The target is a SUKH-4 family immunity protein from Streptomyces niveus.

Target sequence: MRSRWDRDIESFVFCLAEFRKLRDAKTEDSDNETLIHSFRTAVSAFDPTPLADEDSDWNLMLDEIIDGLW

Starting nanobody sequence: QVQLQESGGGLVQAGGSLRLSCAASGNILDRALMGWYRQAPGKEREFVAAIFRRGSPYYADSVKGRFTISRDNAKNTVYLQMNSLKPEDTAVYYCASPLFDYWGQGTQVTVSS

The two are predicted to dock like this:
Amino acid sequence: MRSRWDRDIESFVFCLAEFRKLRDAKTEDSDNETLIHSFRTAVSAFDPTPLADEDSDWNLMLDEIIDGLW
Amino acid sequence: QVQLQESGGGLVQAGGSLRLSCAASGNILDRALMGWYRQAPGKEREFVAAIFRRGSPYYADSVKGRFTISRDNAKNTVYLQMNSLKPEDTAVYYCASPLFDYWGQGTQVTVSS
């Protein structure tokens, strides 16, 4: 059985890779809500923990994108 | 654009300590996640540590317990405190904004036995 600790770093690396896909897909014409939905779907299918708390670092960053800070 | 400049590298004996600094510029979102990576000769660049703006840190297994990443948001600076250094830690250390693929020029850390 792998420790939860080892899972946390794997999930961090996974989230990073998925965010880079979101970044690469972003254009002047892209829909941020669609991109964020794709990110959330992929991350939650791999490990729901990074997005479980609304105040998590990943959720807060996604909220900044939704609010147009990006 | 983000500009990243590392400092604090050098030569140190095994068991010693060094503190790396990274001065970062750019917008807030580009600096939301900051990190350190390293590359030893003949090897791929590898993840060392990362820290979110709120201060949540993440570490590679090989450095956990020995290295501490921190940041001072008022100074736009990220630090890597490296303790209990081993010869295997010898590498060029890069400051990074990994979400957006911004990289510093690197600073050499050499740990002698």
């Amino acid at each position: 059985m792998r420790s939860r600790w080892d899972r946390d770093i794997e999930s961090f690396v996974f989230c990073l890779a998925e965010f880079r896909k979101l970044r690469d897909a972003k254009t002047e014409d892209s829909d941020n809500e669609t991109l964020i939905h794709s990110f959330r779907t992929a991350v939650s299918a791999f490990d729901p923990t990074p997005l479980a708390d609304e105040d998590s670092d990943w959720n807060l960053m996604l909220d900044e994108i939704i609010d147009g800070l990006w | 654009q983000v500009q990243l400049q590392e400092s604090g590298g050098g030569l140190v004996q095994a068991g010693g300590s060094l503190r790396l600094s990274c001065a970062a510029s750019g917008n807030i979102l580009d600096r939301a996640l900051m990190g350190w990576y390293r590359q030893a000769p003949g090897k791929e660049r590898e993840f060392v540590a990362a820290i979110f703006r709120r201060g949540s840190p993440y570490y590679a297994d090989s450095v956990k317990g020995r290295f501490t990443i921190s940041r001072d948001n008022a100074k736009n600076t990220v630090y890597l405190q490296m303790n209990s250094l081993k010869p295997e830690d010898t590498a060029v250390y890069y400051c990074a904004s990994p979400l957006f693929d911004y990289w510093g020029q690197g600073t050499q850390v050499t740990v002698s036995s």

All structures here are computer models, and all effects on binding are predicted from them rather than measured.

## Variant 1: L29S and R54G

The binder's Leu29 (numbered sequentially along the chain) lies in CDR1 against target Trp70. Its Arg54, in CDR2, touches target Leu60 and hydrogen-bonds to the backbone of target Asp55. By the model's reckoning, the L29S and R54G variant is a stronger binder than the starting design, and it becomes the working design.

Ser29 still meets Trp70, now joined by binder Ala32 and Leu99, while Gly54 only grazes target Asp57. Smaller side chains may let the loops settle closer, but neither change can be credited alone.

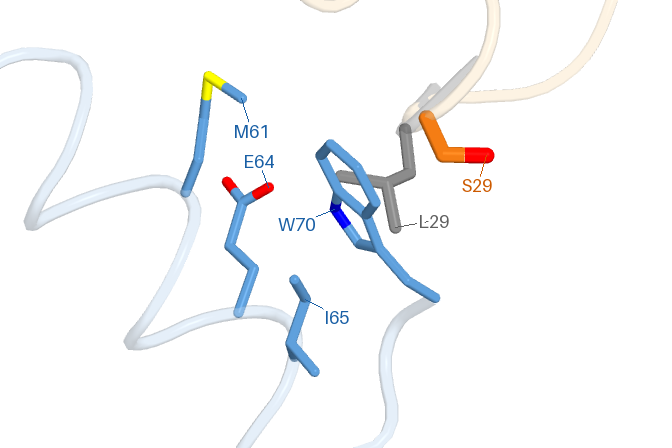
L29S is shown with the old side chain gray, the new one orange, and target Met61, Glu64, Ile65 and Trp70 blue. These views use one predicted model apiece and draw its polar contacts as dashes; the text counts only contacts that most of the models share.

## Variant 2: R31L

Binder Arg31, in CDR1, has no lasting contact with the target. When R31L is evaluated, the predicted binding is about as tight as that of the working design, which stays unchanged.

Leu31 does not engage the target either, which probably explains why losing the charge matters little.

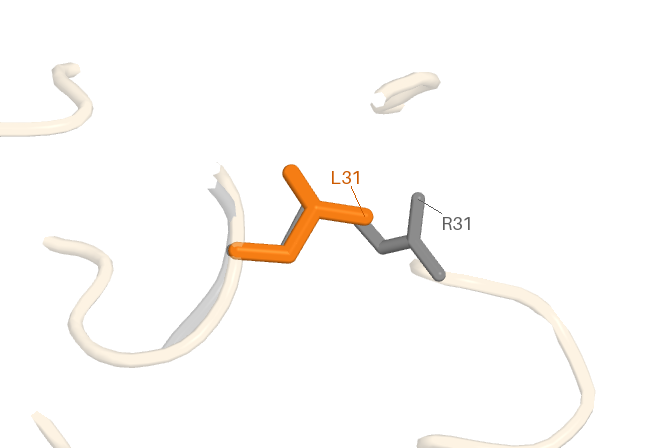
R31L is shown, with no target residue near enough to draw.

## Variant 3: F100L

Binder Phe100, in CDR3, rests against target Arg23 and Trp70. For F100L, the computed result is a loss of binding relative to the working design, and the change is dropped.

Leu100 keeps only Trp70, and binder Asp101 loses its salt bridge to Arg23. The flat ring may help hold that arginine in place.

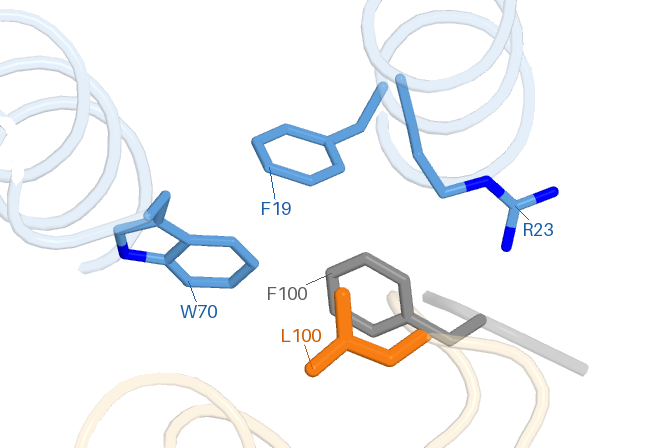
F100L is shown beside target Phe19, Arg23 and Trp70.

## Variant 4: F52K

Binder Phe52, in CDR2, nestles among target Phe12, Asp57, Trp58 and Met61. Next to the working design, the F52K variant is predicted to bind far worse, and it is discarded.

The model finds no reliable placement for this binder. A likely cause is the cost of burying a charge in a largely nonpolar site.

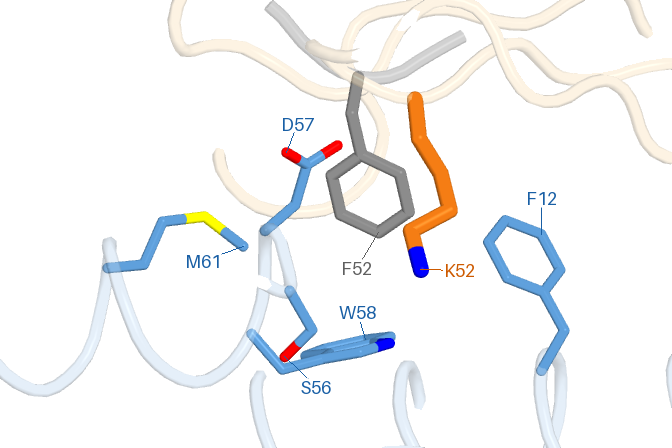
F52K is shown with target Phe12, Asp57, Trp58 and Met61.

## Variant 5: F52Y and L99M

F52Y adds a hydroxyl to the same binder ring. L99M replaces a CDR3 leucine that touches target Leu16, Phe19, Trp58, Met61 and Trp70. The predicted verdict is strongly destabilizing for binding, so the working design stands.

Met99 preserves the leucine's contacts, while Tyr52 hydrogen-bonds to Trp58 but loses target Phe12. The hydroxyl may displace the ring, although methionine could also contribute. An added hydrogen bond does not guarantee a better interface.

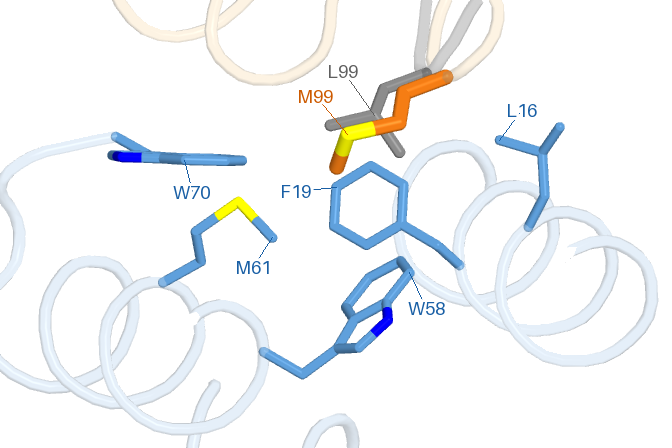
L99M is shown among target Leu16, Phe19, Trp58, Met61 and Trp70.

## Variant 6: S29F and R53N

Binder Ser29 touches target Trp70, and binder Arg53, in CDR2, forms a salt bridge with target Glu64. With S29F and R53N, the binder is expected to bind much less tightly than the working design, and neither is kept.

Neither new residue holds a contact. Asparagine lacks the reach and charge for the salt bridge, and phenylalanine may be too bulky beside Trp70. The effects cannot be separated.

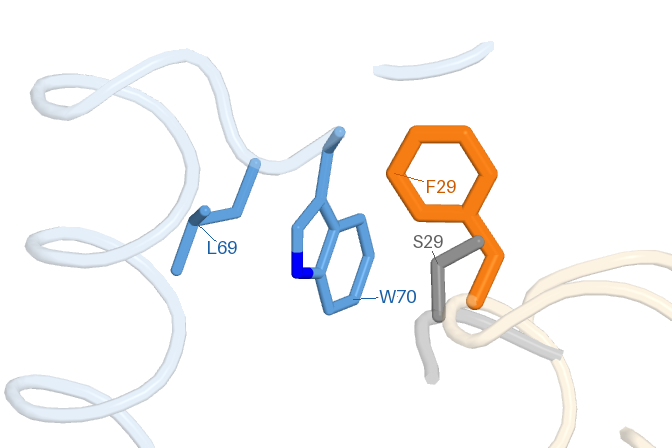
S29F is shown near target Leu69 and Trp70.

## Variant 7: L33A and S56T

Binder Leu33, in CDR1, touches target Phe12, and binder Ser56, in CDR2, hydrogen-bonds to target Asp57. By the model's reckoning, the L33A and S56T variant is about as good a binder as the working design, which is retained.

Ala33 loses Phe12, while Thr56 adds a backbone hydrogen bond and close contact with Asp57. A loss and a gain may cancel, or both may be minor.

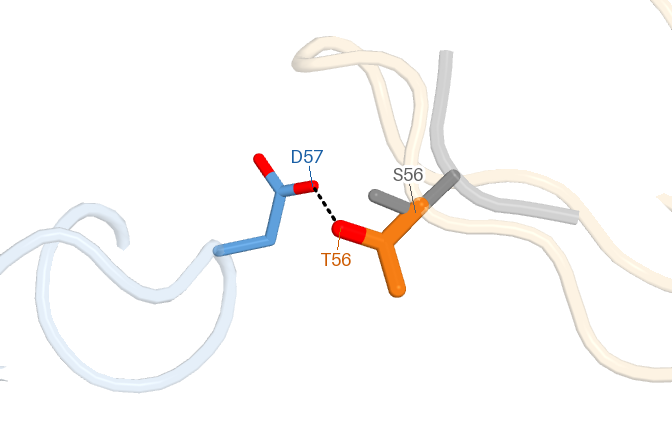
S56T is shown beside target Asp57.

## Variant 8: F52I

F52I puts a branched aliphatic side chain where the binder's ring meets target Phe12, Asp57, Trp58 and Met61. The modelled result is a far looser binder than the working design, and it is set aside.

Ile52 reaches only Asp57 and Trp58, and binder Leu99 loses target Trp58, Met61 and Trp70. Hydrophobicity alone seems insufficient without phenylalanine's size and flat shape.

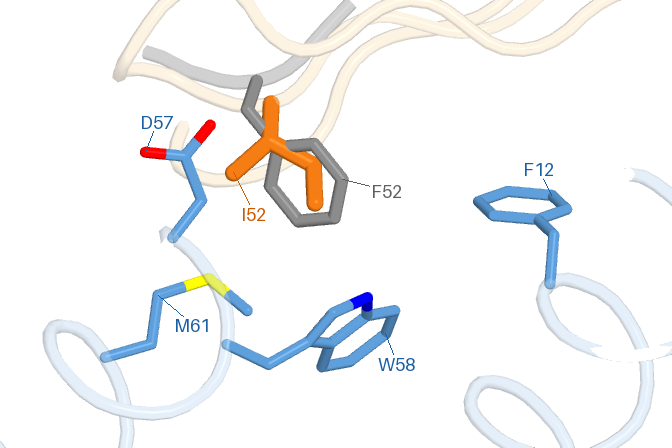
F52I is shown among target Phe12, Asp57, Trp58 and Met61.

## Variant 9: L33P and F52P

L33P and F52P replace binder residues that both lean on target Phe12. When binding is computed, the result is a large loss relative to the working design, and both are rejected.

No dependable bound arrangement emerges. Proline restricts the backbone and removes its amide hydrogen, so local distortion may compound the loss of the side chains.

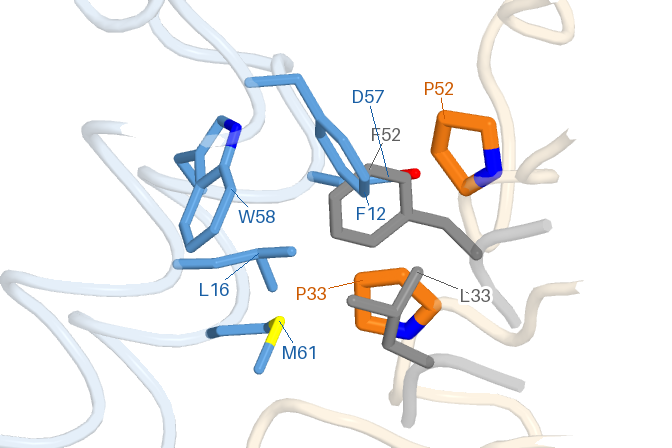
F52P and L33P are shown with target Phe12, Leu16, Asp57, Trp58 and Met61.

## Variant 10: P98D and F100G

In CDR3, binder Pro98 touches target Leu16 and makes a backbone hydrogen bond to target Arg20, while binder Phe100 meets target Arg23 and Trp70. Next to the working design, the P98D and F100G variant is predicted to bind far worse, and it goes no further.

The model cannot settle on a complex. Placing a charge near Leu16 and removing the ring are both plausible causes.

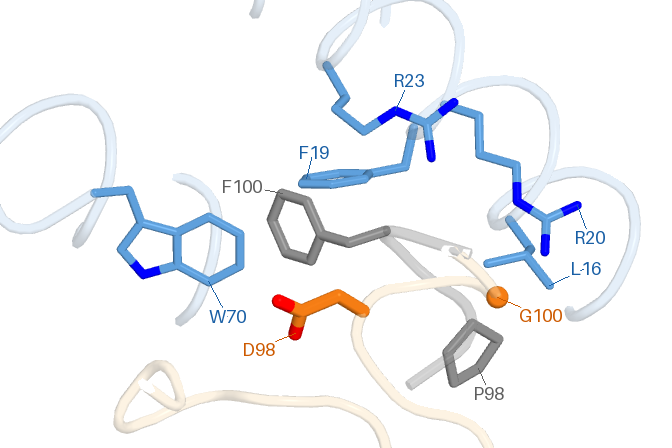
P98D and F100G are overlaid on the earlier design's pose, with target Leu16, Phe19, Arg20, Arg23 and Trp70.

## Variant 11: F100V

F100V shortens the binder side chain lying against target Arg23 and Trp70. The computed verdict is destabilizing for binding, so the working design keeps phenylalanine.

Val100 merely brushes Arg23, and binder Leu99 loses Trp70. Like leucine, valine appears unable to replace the ring's broad surface.

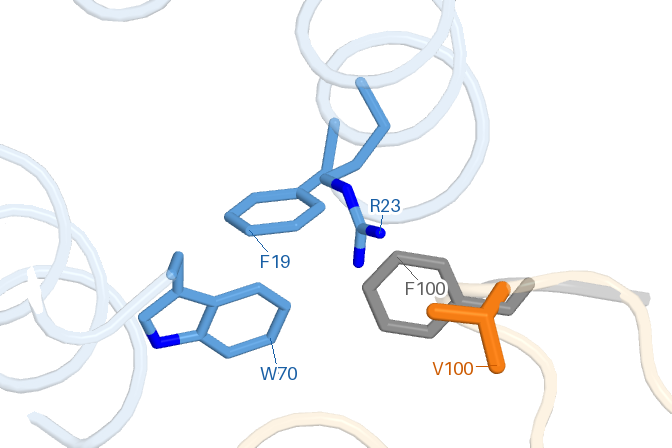
F100V is shown beside target Phe19, Arg23 and Trp70.

## Variant 12: A32M and Y58L

Binder Ala32, in CDR1, touches target Met61 and Trp70, and binder Tyr58, in CDR2, touches target Phe12. With A32M and Y58L, the binder is expected to bind less tightly than the working design, and both are dropped.

Met32 trades Trp70 for target Glu64, and Leu58 adds target Ile9. However, binder Phe52 loses Phe12 and binder Leu99 loses Trp70. Either change may gain its new contact at the expense of central ones.

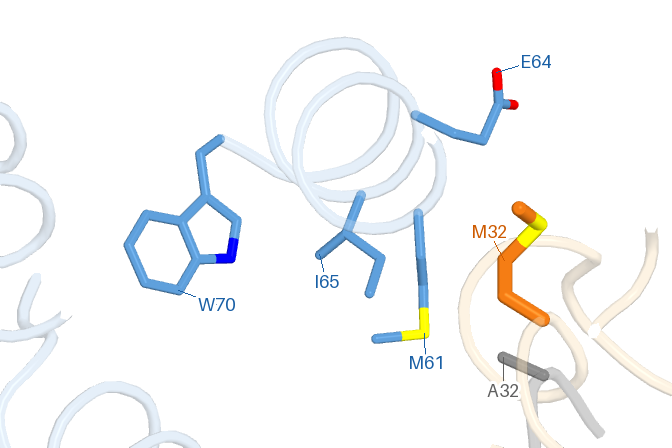
A32M is shown with target Met61, Glu64, Ile65 and Trp70.

## Variant 13: L33I and F100L

Binder Leu33 contacts target Phe12, and binder Phe100 contacts target Arg23 and Trp70. By the model's reckoning, the L33I and F100L variant is a weaker binder than the working design, and it is not adopted.

Ile33 gains target Trp58 and Met61, but binder Leu99 loses these and Trp70, and Leu100 scarcely reaches Arg23. F100L is unfavorable alone, so it may account for the loss.

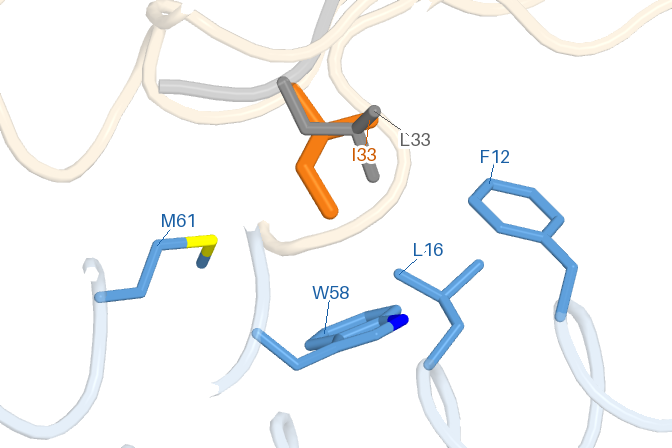
L33I is shown among target Phe12, Leu16, Trp58 and Met61.

## Variant 14: R31L and P98G

Binder Arg31 has no stable partner, while binder Pro98 touches target Leu16 and bonds through its backbone to target Arg20. Evaluated together, R31L and P98G give a tighter predicted binder, which becomes the working design.

Leu31 remains unengaged. The binder's backbone hydrogen bonds switch partners, Gly98 taking target Arg23 and Leu99 taking Arg20. Leu99 leaves target Trp58 and Met61, binder Ile28 reaches target Leu69, and binder Gly54 makes a backbone hydrogen bond to target Asp57. Since R31L alone is about neutral, glycine probably drives the gain by letting CDR3 rearrange.

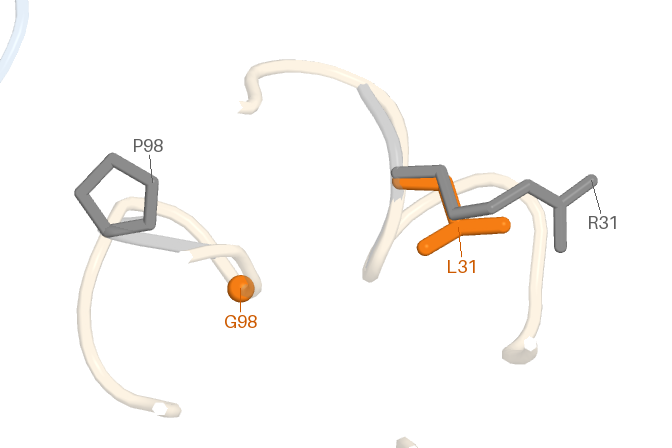
P98G and R31L are shown with the old binder overlaid on the new pose and no target residue near enough to draw.

## Variant 15: G54D and G98P

Binder Gly54 and Gly98 make backbone hydrogen bonds to target Asp57 and Arg23, respectively. For G54D with G98P, the modelled result is a loss of binding relative to the working design, so both glycines stay.

Asp54 sits near the like charge of Asp57. Pro98 restores the earlier CDR3 contacts, and binder Ile28 loses target Leu69. Repulsion and a stiffer loop could each contribute.

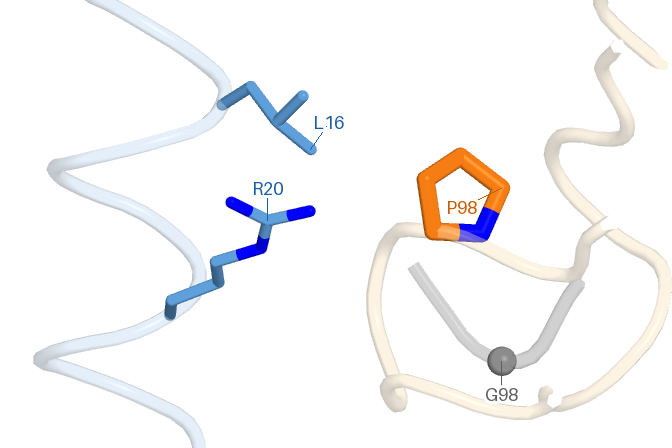
G98P is shown near target Leu16 and Arg20, with the old binder overlaid on the new pose.

## Variant 16: L31F

Binder Leu31 makes no persistent target contact. Next to the working design, the L31F variant is predicted to bind far worse, and leucine is kept.

Phe31 also finds no partner, and binder Ile28 loses target Leu69. The ring may disturb CDR1, but the contacts do not explain so large a loss.

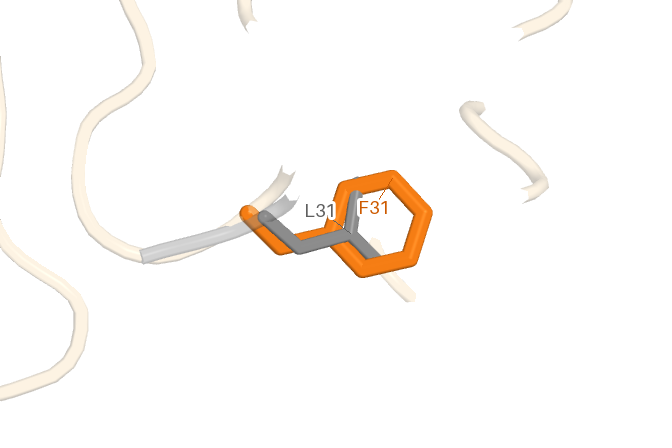
L31F is shown, with no target residue near enough to draw.

## Variant 17: P57T

P57T replaces a proline in the binder's CDR2 that has no regular contact with the target. The predicted verdict is stabilizing for binding, and the change joins the working design.

Thr57 has no such contact either, so the contacts offer no explanation. A freer backbone might help its neighbors fit.

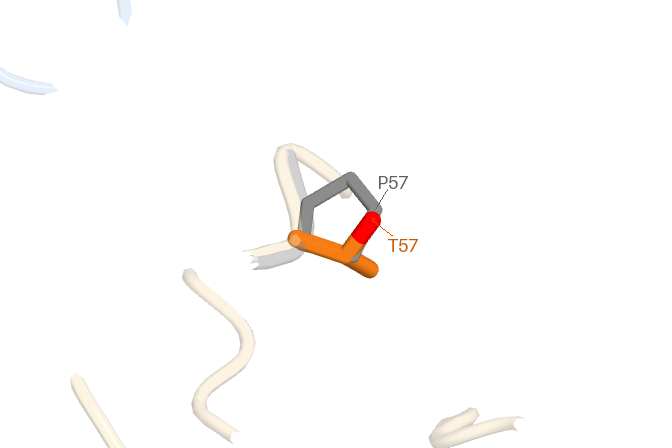
P57T is shown, with no target residue near enough to draw.

## The resulting design

The best design overall carries L29S, R31L, R54G, P57T and P98G, and is predicted to bind far better than the starting nanobody.

Final sequence: QVQLQESGGGLVQAGGSLRLSCAASGNISDLALMGWYRQAPGKEREFVAAIFRGGSTYYADSVKGRFTISRDNAKNTVYLQMNSLKPEDTAVYYCASGLFDYWGQGTQVTVSS

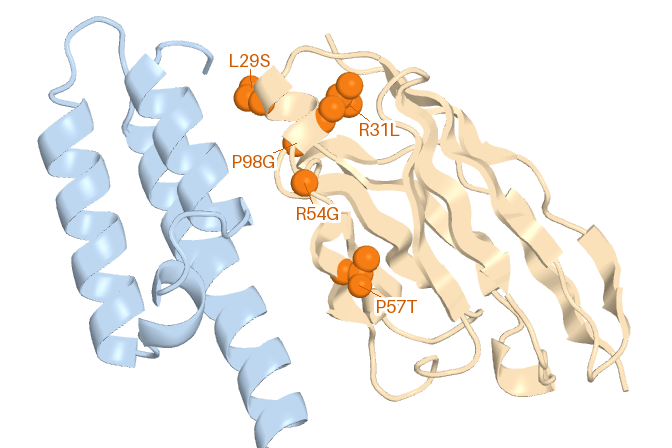
The whole final complex is shown with the target pale blue, the binder pale orange, and side chains that differ from the start as orange spheres.

The predictions favor a nonpolar center built around binder Phe52, which meets target Phe12, Trp58 and Met61. Every variant replacing it fares far worse. Binder Leu33, Phe47, Ala50 and Tyr58 also surround Phe12, while binder Leu99 covers target Leu16, Phe19 and Trp70. Binder position 100 prefers phenylalanine to smaller side chains, although its partners in the final model have shifted to target Phe12 and Leu16.

Around this center, the favored design pairs binder Arg53 with target Glu64, binder Asp101 with target Arg20 and Arg23, and a small hydroxyl side chain at binder position 56 with target Asp57. It has small residues at binder positions 29, 32 and 54, though that evidence comes from paired changes, and threonine at 57 and glycine at 98 in place of prolines.

The predictions argue against losing the binder's phenylalanine at 52 or 100 and against adding one at 31. More tentatively, they discourage bulky side chains at binder positions 29 and 32 and a negative charge beside target Asp57.